The binder, an antibody Fv, covers a largely acidic surface of a bacterial rRNA maturation factor, formed mainly by two helices and the short, nonpolar loop between them.

Target: MIKVLVTKQSNYPVKVPAIKKKLADFFTQKGIVSDAEVTVAIVGEKKMKEIGAKYLKDGKLHNVLSFVAEDVKGKFVYPPDDKIRLGEIIVCYPVAVKESIEEGVLIDERVYELIEHGALHLLGFHHEDQV

Starting design: VH: QVQLVQSGAEVKKPGASVKVSCKASGYTFTKKEMHWVRQAPGQGLEWMGRISPRYGITKYAPRLQDRVTMTRDTSTSTVYMELSSLRSEDTAVYYCARAGDGDPGMDYWGQGTTVTVSS VL: DVVMTQSPLSLPVTLGQPASISCKSSQSLEYYDGRYYLNWFQQRPGQSPRRLIYEVSNRASGVPDRFSGSGSGTDFTLKISRVEAEDVGVYYCMQTVHRPYTFGQGTRLEIK

A model of the two together, with the target as the first chain:
């Protein structure tokens, strides 16, 4: 079972149940068959810049960032606590809105597309346009 | 000066595949979604799907999902639409069309590519 | 799929007279941001479609002010205040709220 945890920094109007279902289905389609967990954080511009400064040392405003959790607690020590932690995906909602307007796509479509892009990064896939 | 220039007309037999290209110019290729729409002779318009050139992500009309593939090449600012297992009802003019500002609807259209499927 | 129903399907109009085309959707086109993503296109004989109206009522660049759009919910209208000879063609409404995106059947406008 793939557990998707979604947090949001503001009352951003995202469809959390749809995000959870689509992302769980995405990981299943990519071959994740074990019990696994992924965290999605929907944040504003200030928080995204802080994350960029702290973890990437660039202070830039990113549309999506993803962090694998393997270095934090990479061991499963007990059967009740042996789920795989895929990591954290962080999406900047104001940037998603700006992209949706600029590129001509609905807001909730772009939000999920950024989440999916971050999920590919967690699985080790790299896109030429994103780096 | 936005331009979408499509590849030339194609004649195909049933069961074959066709790949139509659409080269974009006059704007930043990765900053606009690209759609494909087809029109059978004397008929209306049918949305086939879209591709995000920035991310390579595609969404297809469910009726065509098993037969259509859309790709892009950012180095040549070109999108491609491939339709497989062609049938006579796939005879149509195929258009690429760019999404507009703030609205997924299409603001610029290619000239169209006639694909004829005949036995 | 959302069905877009246009009426009339054939619209003969006397030059200089107004024309009105109705488009009705099988579901509400209001997106949760309060906006309606309803477009109108014109296809002149032998040409690619051209966008006339986006978001119900906004004219696309270069579209004459004799074209106007209105509506909400499921009912939308394209109006031409004074039909000119160059307005001959087929007019399509299109929704982009619900995937797959769908067009109306088209309304053929002819000069009588």
């Amino acid at each position: 079972m793939i557990k998707v945890l979604v947090t949001k920094q503001s009352n951003y109007p995202v469809k959390v149940p749809a995000i959870k279902k689509k992302l769980a289905d995405f990981f299943t389609q990519k071959g994740i068959v074990s019990d696994a967990e992924v965290t999605v954080a929907i944040v504003g511009e200030k928080k995204m810049k802080e994350i960029g400064a702290k973890y990437l040392k660039d202070g830039k405003l990113h549309n999506v960032l993803s962090f694998v959790a393997e270095d934090v607690k990479g061991k499963f020590v007990y059967p009740p606590d042996d789920k795989i932690r895929l990591g954290e995906i962080i999406v900047c909602y104001p940037v998603a809105v700006k992209e949706s307007i600029e590129e001509g796509v609905l807001i909730d479509e772009r939000v999920y597309e950024l989440i999916e892009h971050g999920a590919l990064h967690l699985l080790g896939f790299h896109h030429e346009d994103q780096v | 000066q936005v331009q979408l220039v499509q590849s030339g007309a194609e004649v195909k037999k049933p069961g074959a595949s066709v790949k139509v290209s659409c080269k974009a110019s006059g704007y930043t290729f990765t900053k606009k979604e690209m759609h494909w729409v087809r029109q059978a002779p004397g008929q209306g318009l049918e949305w086939m799907g879209r591709i995000s050139p920035r991310y390579g992500i595609t969404k297809y009309a469910p009726r065509l999902q098993d037969r259509v593939t859309m790709t892009r090449d950012t180095s040549t600012s070109t999108v491609y639409m491939e339709l497989s297992s062609l049938r006579s009802e796939d005879t149509a003019v195929y258009y690429c069309a760019r999404a507009g500002d703030g609205d997924p609807g299409m603001d610029y259209w290619g000239q169209g590519t006639t694909v004829t499927v005949s036995s | 799929d959302v069905v877009m129903t246009q009426s009339p399907l054939s619209l003969p109009v006397t030059l200089g007279q107004p024309a009105s085309i109705s488009c009705k959707s099988s579901q509400s086109l209001e997106y949760y941001d309060g906006r309606y993503y309803l477009n109108w296109f014109q296809q002149r004989p032998g040409q690619s479609p051209r966008r006339l109206i986006y978001e119900v009522s906004n004219r696309a660049s270069g579209v004459p002010d004799r074209f106007s759009g209105s509506g909400s919910g499921t009912d939308f209208t394209l109006k031409i205040s004074r039909v000119e000879a160059e307005d001959v063609g087929v007019y399509y409404c299109m929704q982009t709220v619900h995937r797959p995106y769908t067009f109306g059947q088209g309304t053929r406008l002819e000069i009588k």

All structures and binding effects described here are computed, not measured. Binder residues carry HC (heavy chain) or LC (light chain), and unprefixed residues belong to the target. Numbering is sequential along each chain.

## Mutant 1

LC Asp33 to Leu and LC Thr96 to Glu alter residues that only graze target Ile107 and Leu106, respectively. With these mutations, the binder's predicted hold loosens sharply, and the starting sequence remains the working design. No reliable complex is modelled, so contacts cannot explain the loss.

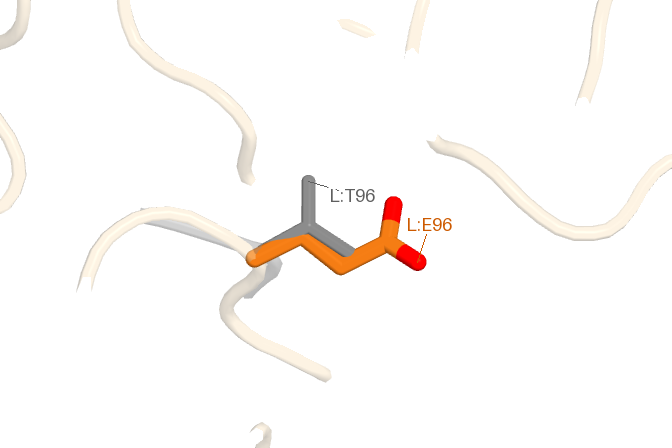
LC Thr96 to Glu, old side chain gray and new orange, with no target residue (blue in other close-ups) near enough to draw. Dashes in these pictures mark polar contacts in a single prediction; the text goes by what most predictions agree on, which may be fewer bonds.

## Mutant 2

HC Ile57 to Phe changes a residue resting on Glu113, and LC Arg99 to Asn replaces a salt-bridge partner of Glu109. Compared with the working design, the pair produces tighter predicted binding and is carried forward. HC Phe57 reaches Leu114 and His117 as well as Glu113, LC Asn99 makes no lasting contact, and HC Lys59 now pairs with Glu109. Broader coverage of the helix by the ring may explain the gain, although neither mutation is tested alone.

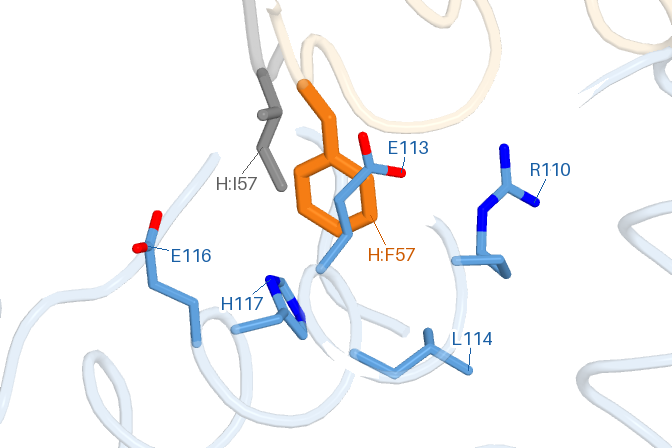
HC Ile57 to Phe, with target Glu113, Leu114 and His117.

## Mutant 3

HC Tyr55 to Arg accompanies HC Asp103 to Pro. The tyrosine hydrogen-bonds to Asn63 and Glu99 and lies against Arg110, while the aspartate brushes Gly104. The prediction is that the pair greatly weakens binding, and it is dropped. HC Arg55 keeps only the Asn63 bond, and HC Ala99 leaves Gly104. A positive charge near Arg110 or a proline-stiffened loop could be responsible.

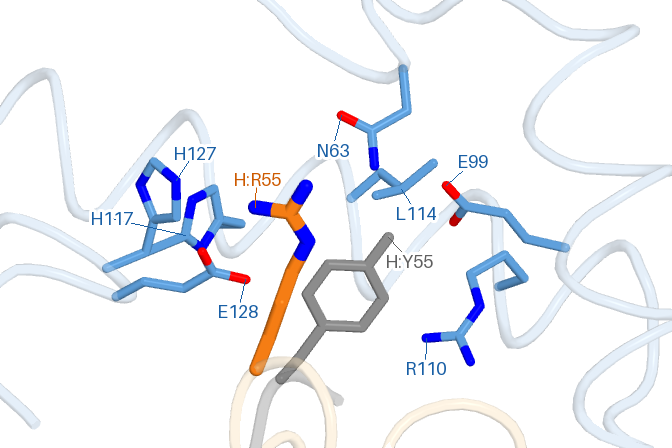
HC Tyr55 to Arg, with target Asn63, Glu99 and Arg110.

## Mutant 4

HC Thr30 to Val alters a marginal contact with Glu103, and HC Ala99 to Gly removes a methyl group seated on Gly104. With both, the modelled hold loosens greatly, so neither is kept. HC Val30 stays marginal, HC Gly99 loses steady contact, and HC Pro104 lifts off Gly104 and Val105. Glycine may leave this binder loop too flexible to fit closely.

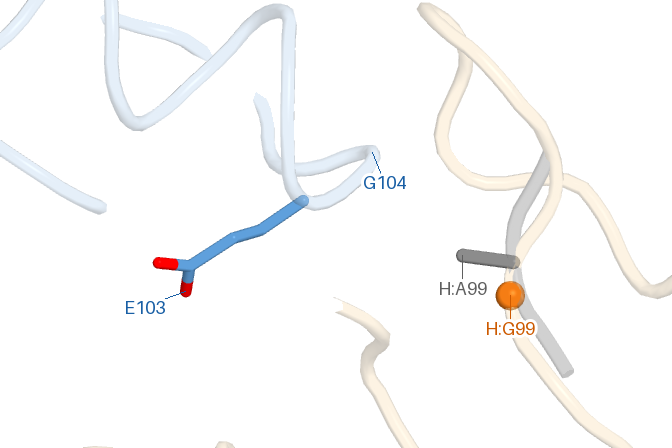
HC Ala99 to Gly, with target Glu103 and Gly104.

## Mutant 5

HC Arg54 to Gly replaces a residue salt-bridged to Glu99 and Glu103, and HC Pro104 to Thr replaces one covering Gly104, Val105 and Leu106. Relative to the working design, this mutant gives far looser predicted binding and is discarded. Its placement is uncertain, so lost charge pairing and loop packing are only plausible causes.

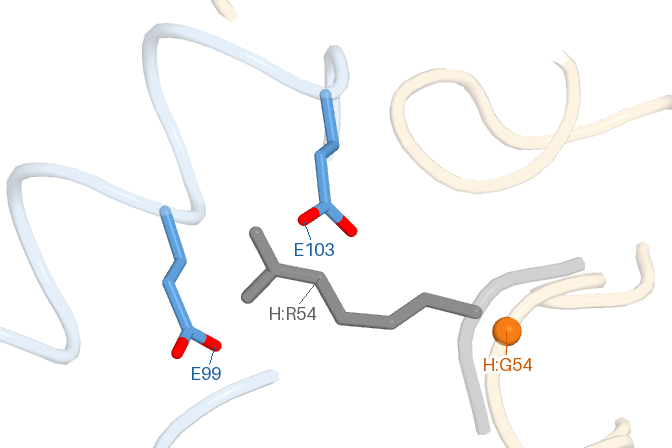
HC Arg54 to Gly, overlaid on the earlier design's pose, with target Glu99 and Glu103.

## Mutant 6

HC Tyr55 to His changes the ring beside Asn63, Glu99 and Arg110. LC Tyr31 to Ile changes one that rests on Leu106 and hydrogen-bonds to Asp108 and the Ile107 backbone. Binding is expected to be about the same, and the working design stands. HC His55 still bonds to Glu99, LC Ile31 retains only the Leu106 packing, and HC Phe57 gains Arg110. The surviving and added contacts may offset the lost hydrogen bonds.

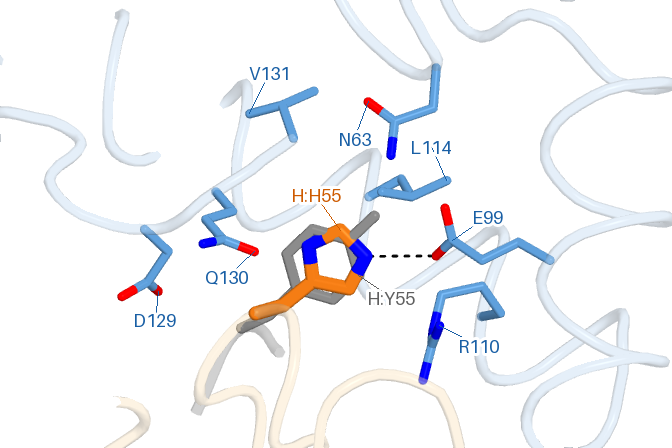
HC Tyr55 to His, with target Asn63, Glu99 and Arg110.

## Mutant 7

HC Arg54 to Gly, at the Glu99 and Glu103 salt bridges, now comes with HC Lys59 to His, at a bridge to Glu109. With these mutations, the computed hold is far looser, and both are dropped. HC Gly54 has no stable partner, and HC His59 only skims Glu113. Removing positive charges from this acidic surface is the likely cost.

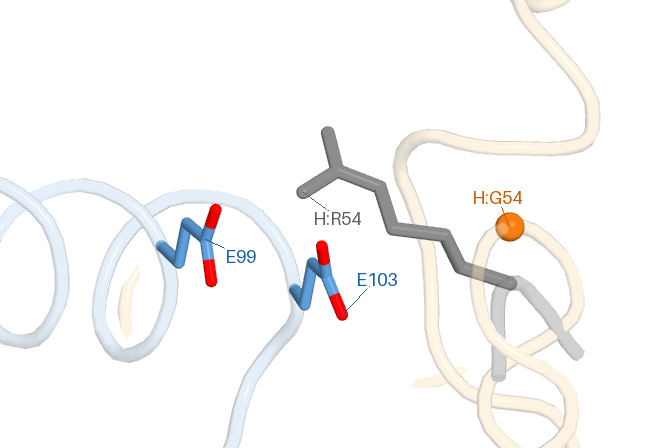
HC Arg54 to Gly, with target Glu99 and Glu103.

## Mutant 8

LC Tyr32 to Thr shortens a residue touching Pro13, Lys15 and Asp108, while LC Thr96 to Trp enlarges one at the edge of Leu106. Against the working design, the pair produces much looser predicted binding and is set aside. No dependable pose emerges, leaving lost packing and crowding by tryptophan as conjectures.

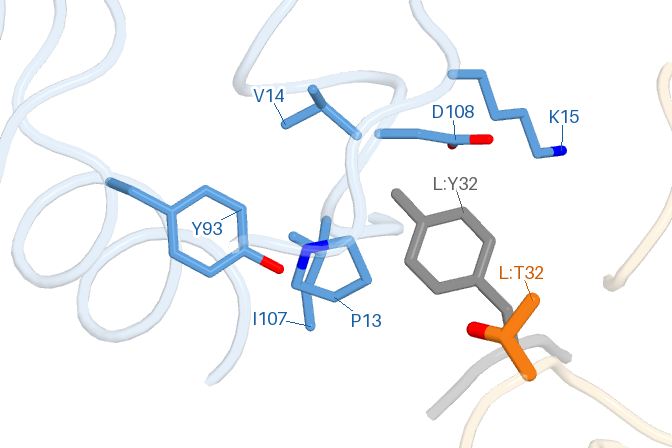
LC Tyr32 to Thr, overlaid on the earlier design's pose, with target Pro13, Lys15 and Asp108.

## Mutant 9

HC Glu33 to Thr is paired with LC Asn99 to Thr. The glutamate bridges to Arg110 and touches Val105 but sits near the like-charged Glu103, while the asparagine has no regular partner. The pair is predicted to strengthen binding and joins the working design. HC Thr33 keeps the backbone-to-backbone bond with Glu103 and adds a hydrogen bond to that backbone. HC Ser52 also bonds to Glu103, and LC Thr99 grazes Glu109. Relief of repulsion probably helps, outweighing the salt bridges lost to Arg110, Glu99 and Glu109.

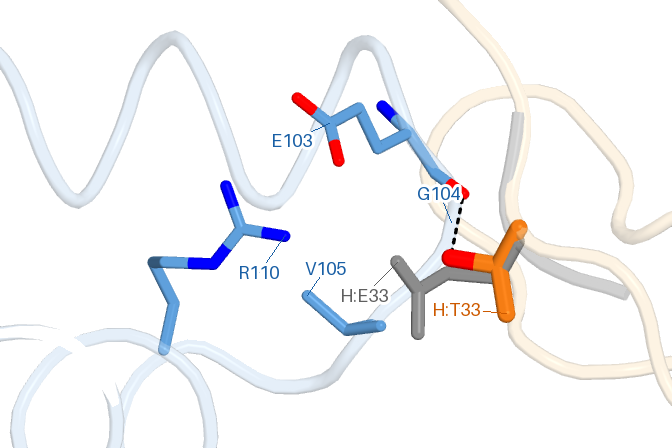
HC Glu33 to Thr, with target Glu103, Val105 and Arg110.

## Mutant 10

HC Ser52 to Asp alters a hydrogen-bond partner of Glu103, and HC Tyr55 to Ala removes the ring contacting Asn63, Glu99, Arg110 and Val131. With both, the predicted hold slackens greatly, and neither is retained. HC Asp52 bridges to Arg110 but lies close to Glu103, while HC Ala55 loses its grip on the target. Renewed repulsion and the vacated site may both contribute.

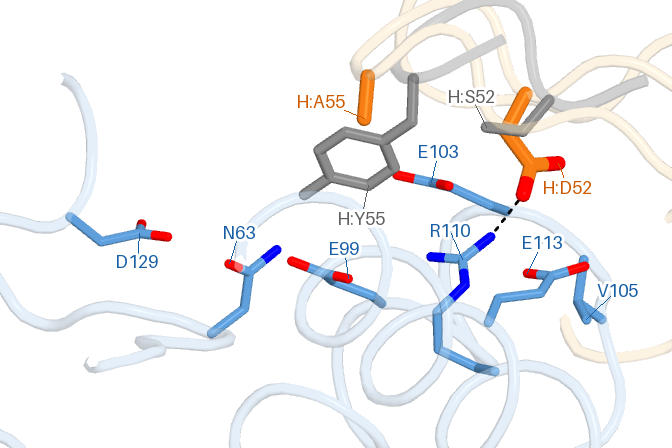
HC Tyr55 to Ala and HC Ser52 to Asp, with target Asn63, Glu99, Glu103 and Arg110.

## Mutant 11

LC Tyr31 to Met replaces the ring engaging Leu106, Ile107 and Asp108, and LC Thr96 to Ile changes a slight contact with Leu106. Compared with the working design, the mutant gives looser modelled binding and is dropped. Both new residues merely brush Leu106. Because isoleucine at LC position 31 keeps that packing in mutant 6, its loss may matter more than that of the hydrogen bonds.

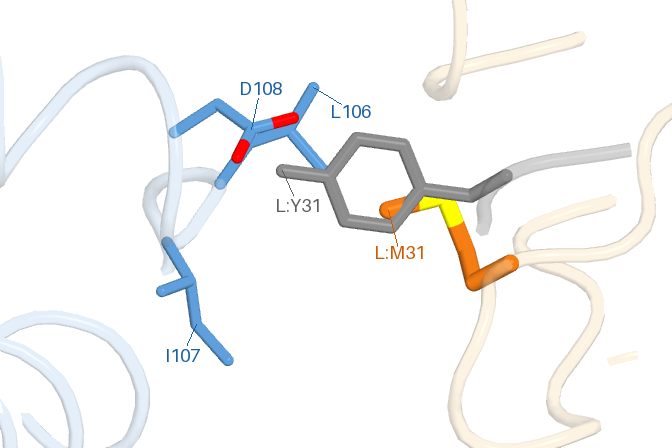
LC Tyr31 to Met, with target Leu106, Ile107 and Asp108.

## Mutant 12

HC Lys31 to Asn replaces a salt-bridge partner of Glu102, and LC Tyr31 to Arg again changes the ring over Leu106 and Asp108. The expectation is weaker binding, so the working design stays. HC Asn31 hydrogen-bonds to Glu102, and LC Arg31 touches Leu106 and bridges to Asp108. The new bridge apparently fails to repay the old one, perhaps because LC Tyr32 also loses its Pro13 bond and Asp108 packing.

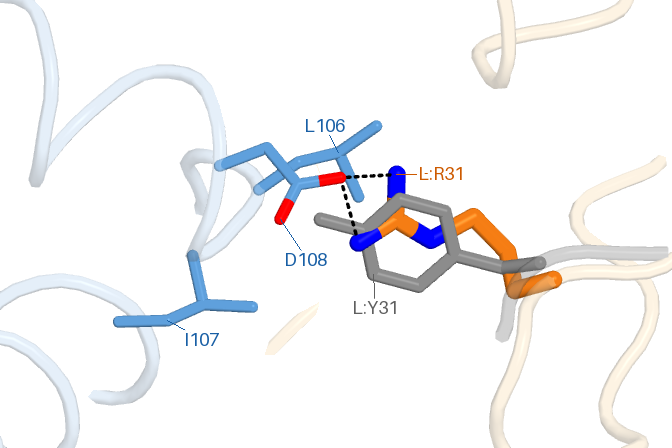
LC Tyr31 to Arg, with target Leu106, Ile107 and Asp108.

## Mutant 13

HC Arg50 to Lys changes a residue bridging Glu109 and Glu113, and HC Ser52 to Gly removes the hydroxyl bonded to Glu103. With this pair, the computed hold loosens, and it is not kept. HC Lys50 reaches only Glu109, and HC Gly52 makes no persistent contact. Arginine's broad guanidinium group may span the glutamates better than lysine's amine.

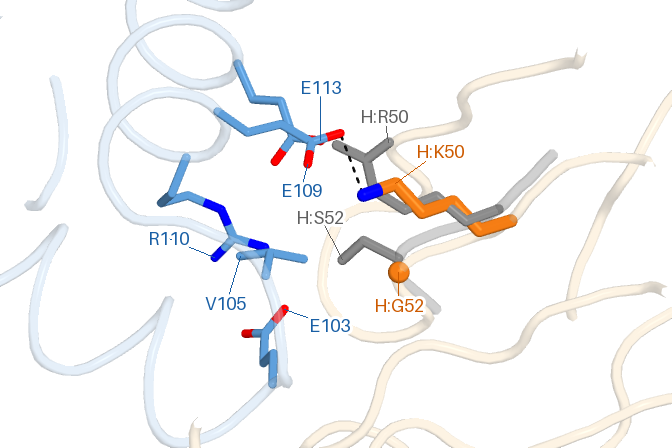
HC Arg50 to Lys and HC Ser52 to Gly, with target Glu103, Glu109 and Glu113.

## Mutant 14

HC Tyr55 to Gln changes the contact with Asn63, Glu99, Arg110 and Val131, and LC Tyr32 to Arg changes that with Pro13, Lys15 and Asp108. Relative to the working design, they produce tighter predicted binding and are adopted. HC Gln55 bonds only to Asn63, and HC Ser52 switches from Glu103 to Arg110. LC Arg32 preserves the Pro13 backbone bond and forms a salt bridge with Asp108. That charge pairing is a plausible contributor, though its effect is not isolated.

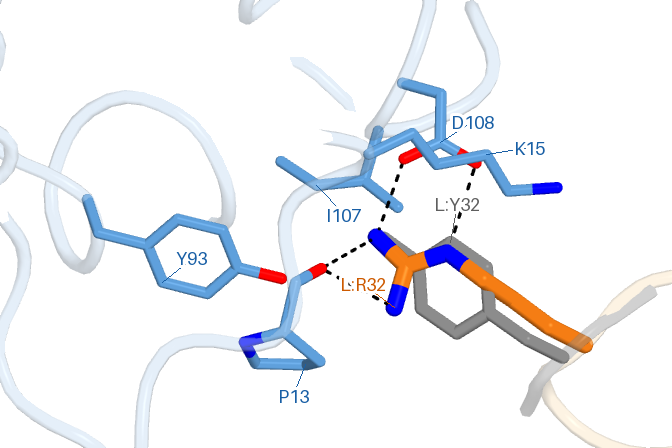
LC Tyr32 to Arg, with target Pro13, Lys15 and Asp108.

## Mutant 15

HC Gln55 to Phe replaces the amide bonded to Asn63, and LC Thr99 to Arg lengthens a residue just reaching Glu109. The pair is predicted to weaken binding greatly and is discarded. HC Phe55 rests on Val131 without a hydrogen bond, while LC Arg99 bridges to Glu109 but approaches the positive Lys22. The missing polar bond and the repulsion could each contribute.

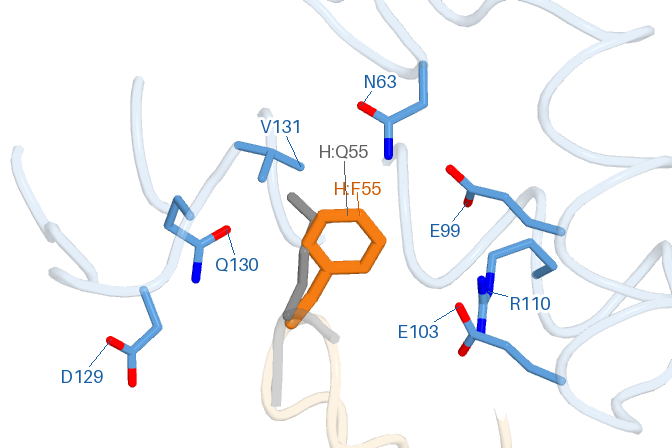
HC Gln55 to Phe, with target Asn63, Glu99 and Val131.

## Final design and target preferences

Mutant 14 is the best design, with far stronger predicted binding than the start. It carries HC Glu33 to Thr, HC Tyr55 to Gln, HC Ile57 to Phe, LC Tyr32 to Arg and LC Arg99 to Thr.

Final design: VH: QVQLVQSGAEVKKPGASVKVSCKASGYTFTKKTMHWVRQAPGQGLEWMGRISPRQGFTKYAPRLQDRVTMTRDTSTSTVYMELSSLRSEDTAVYYCARAGDGDPGMDYWGQGTTVTVSS VL: DVVMTQSPLSLPVTLGQPASISCKSSQSLEYRDGRYYLNWFQQRPGQSPRRLIYEVSNRASGVPDRFSGSGSGTDFTLKISRVEAEDVGVYYCMQTVHTPYTFGQGTRLEIK

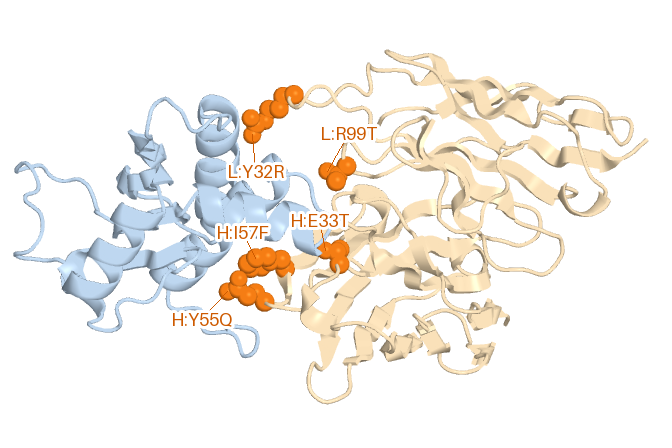
The final complex, target pale blue and binder pale orange, with side chains that differ from the start as orange spheres.

Since every mutant pairs two mutations, preferences at single positions are inferences. The predictions favor positive side chains facing the target's acids: HC Lys31 at Glu102, HC Arg50 at Glu109 and Glu113, HC Arg54 at Glu103, and LC Arg32 at Asp108. They also favor close packing on the loop from Gly104 to Leu106, supplied by HC Ala99, HC Pro104, LC Tyr31 and LC Tyr37, and an aromatic ring at HC position 57 along the helix. Small hydroxyl residues suit HC positions 33 and 52, and HC position 55 appears to need a neutral side chain that can hydrogen-bond.

The predictions disfavor acids near Glu103, glycine in place of contacting side chains, and arginine at HC position 55 or LC position 99, near the target's own positive charges. Every mutant that enlarges LC Thr96 also has weaker predicted binding.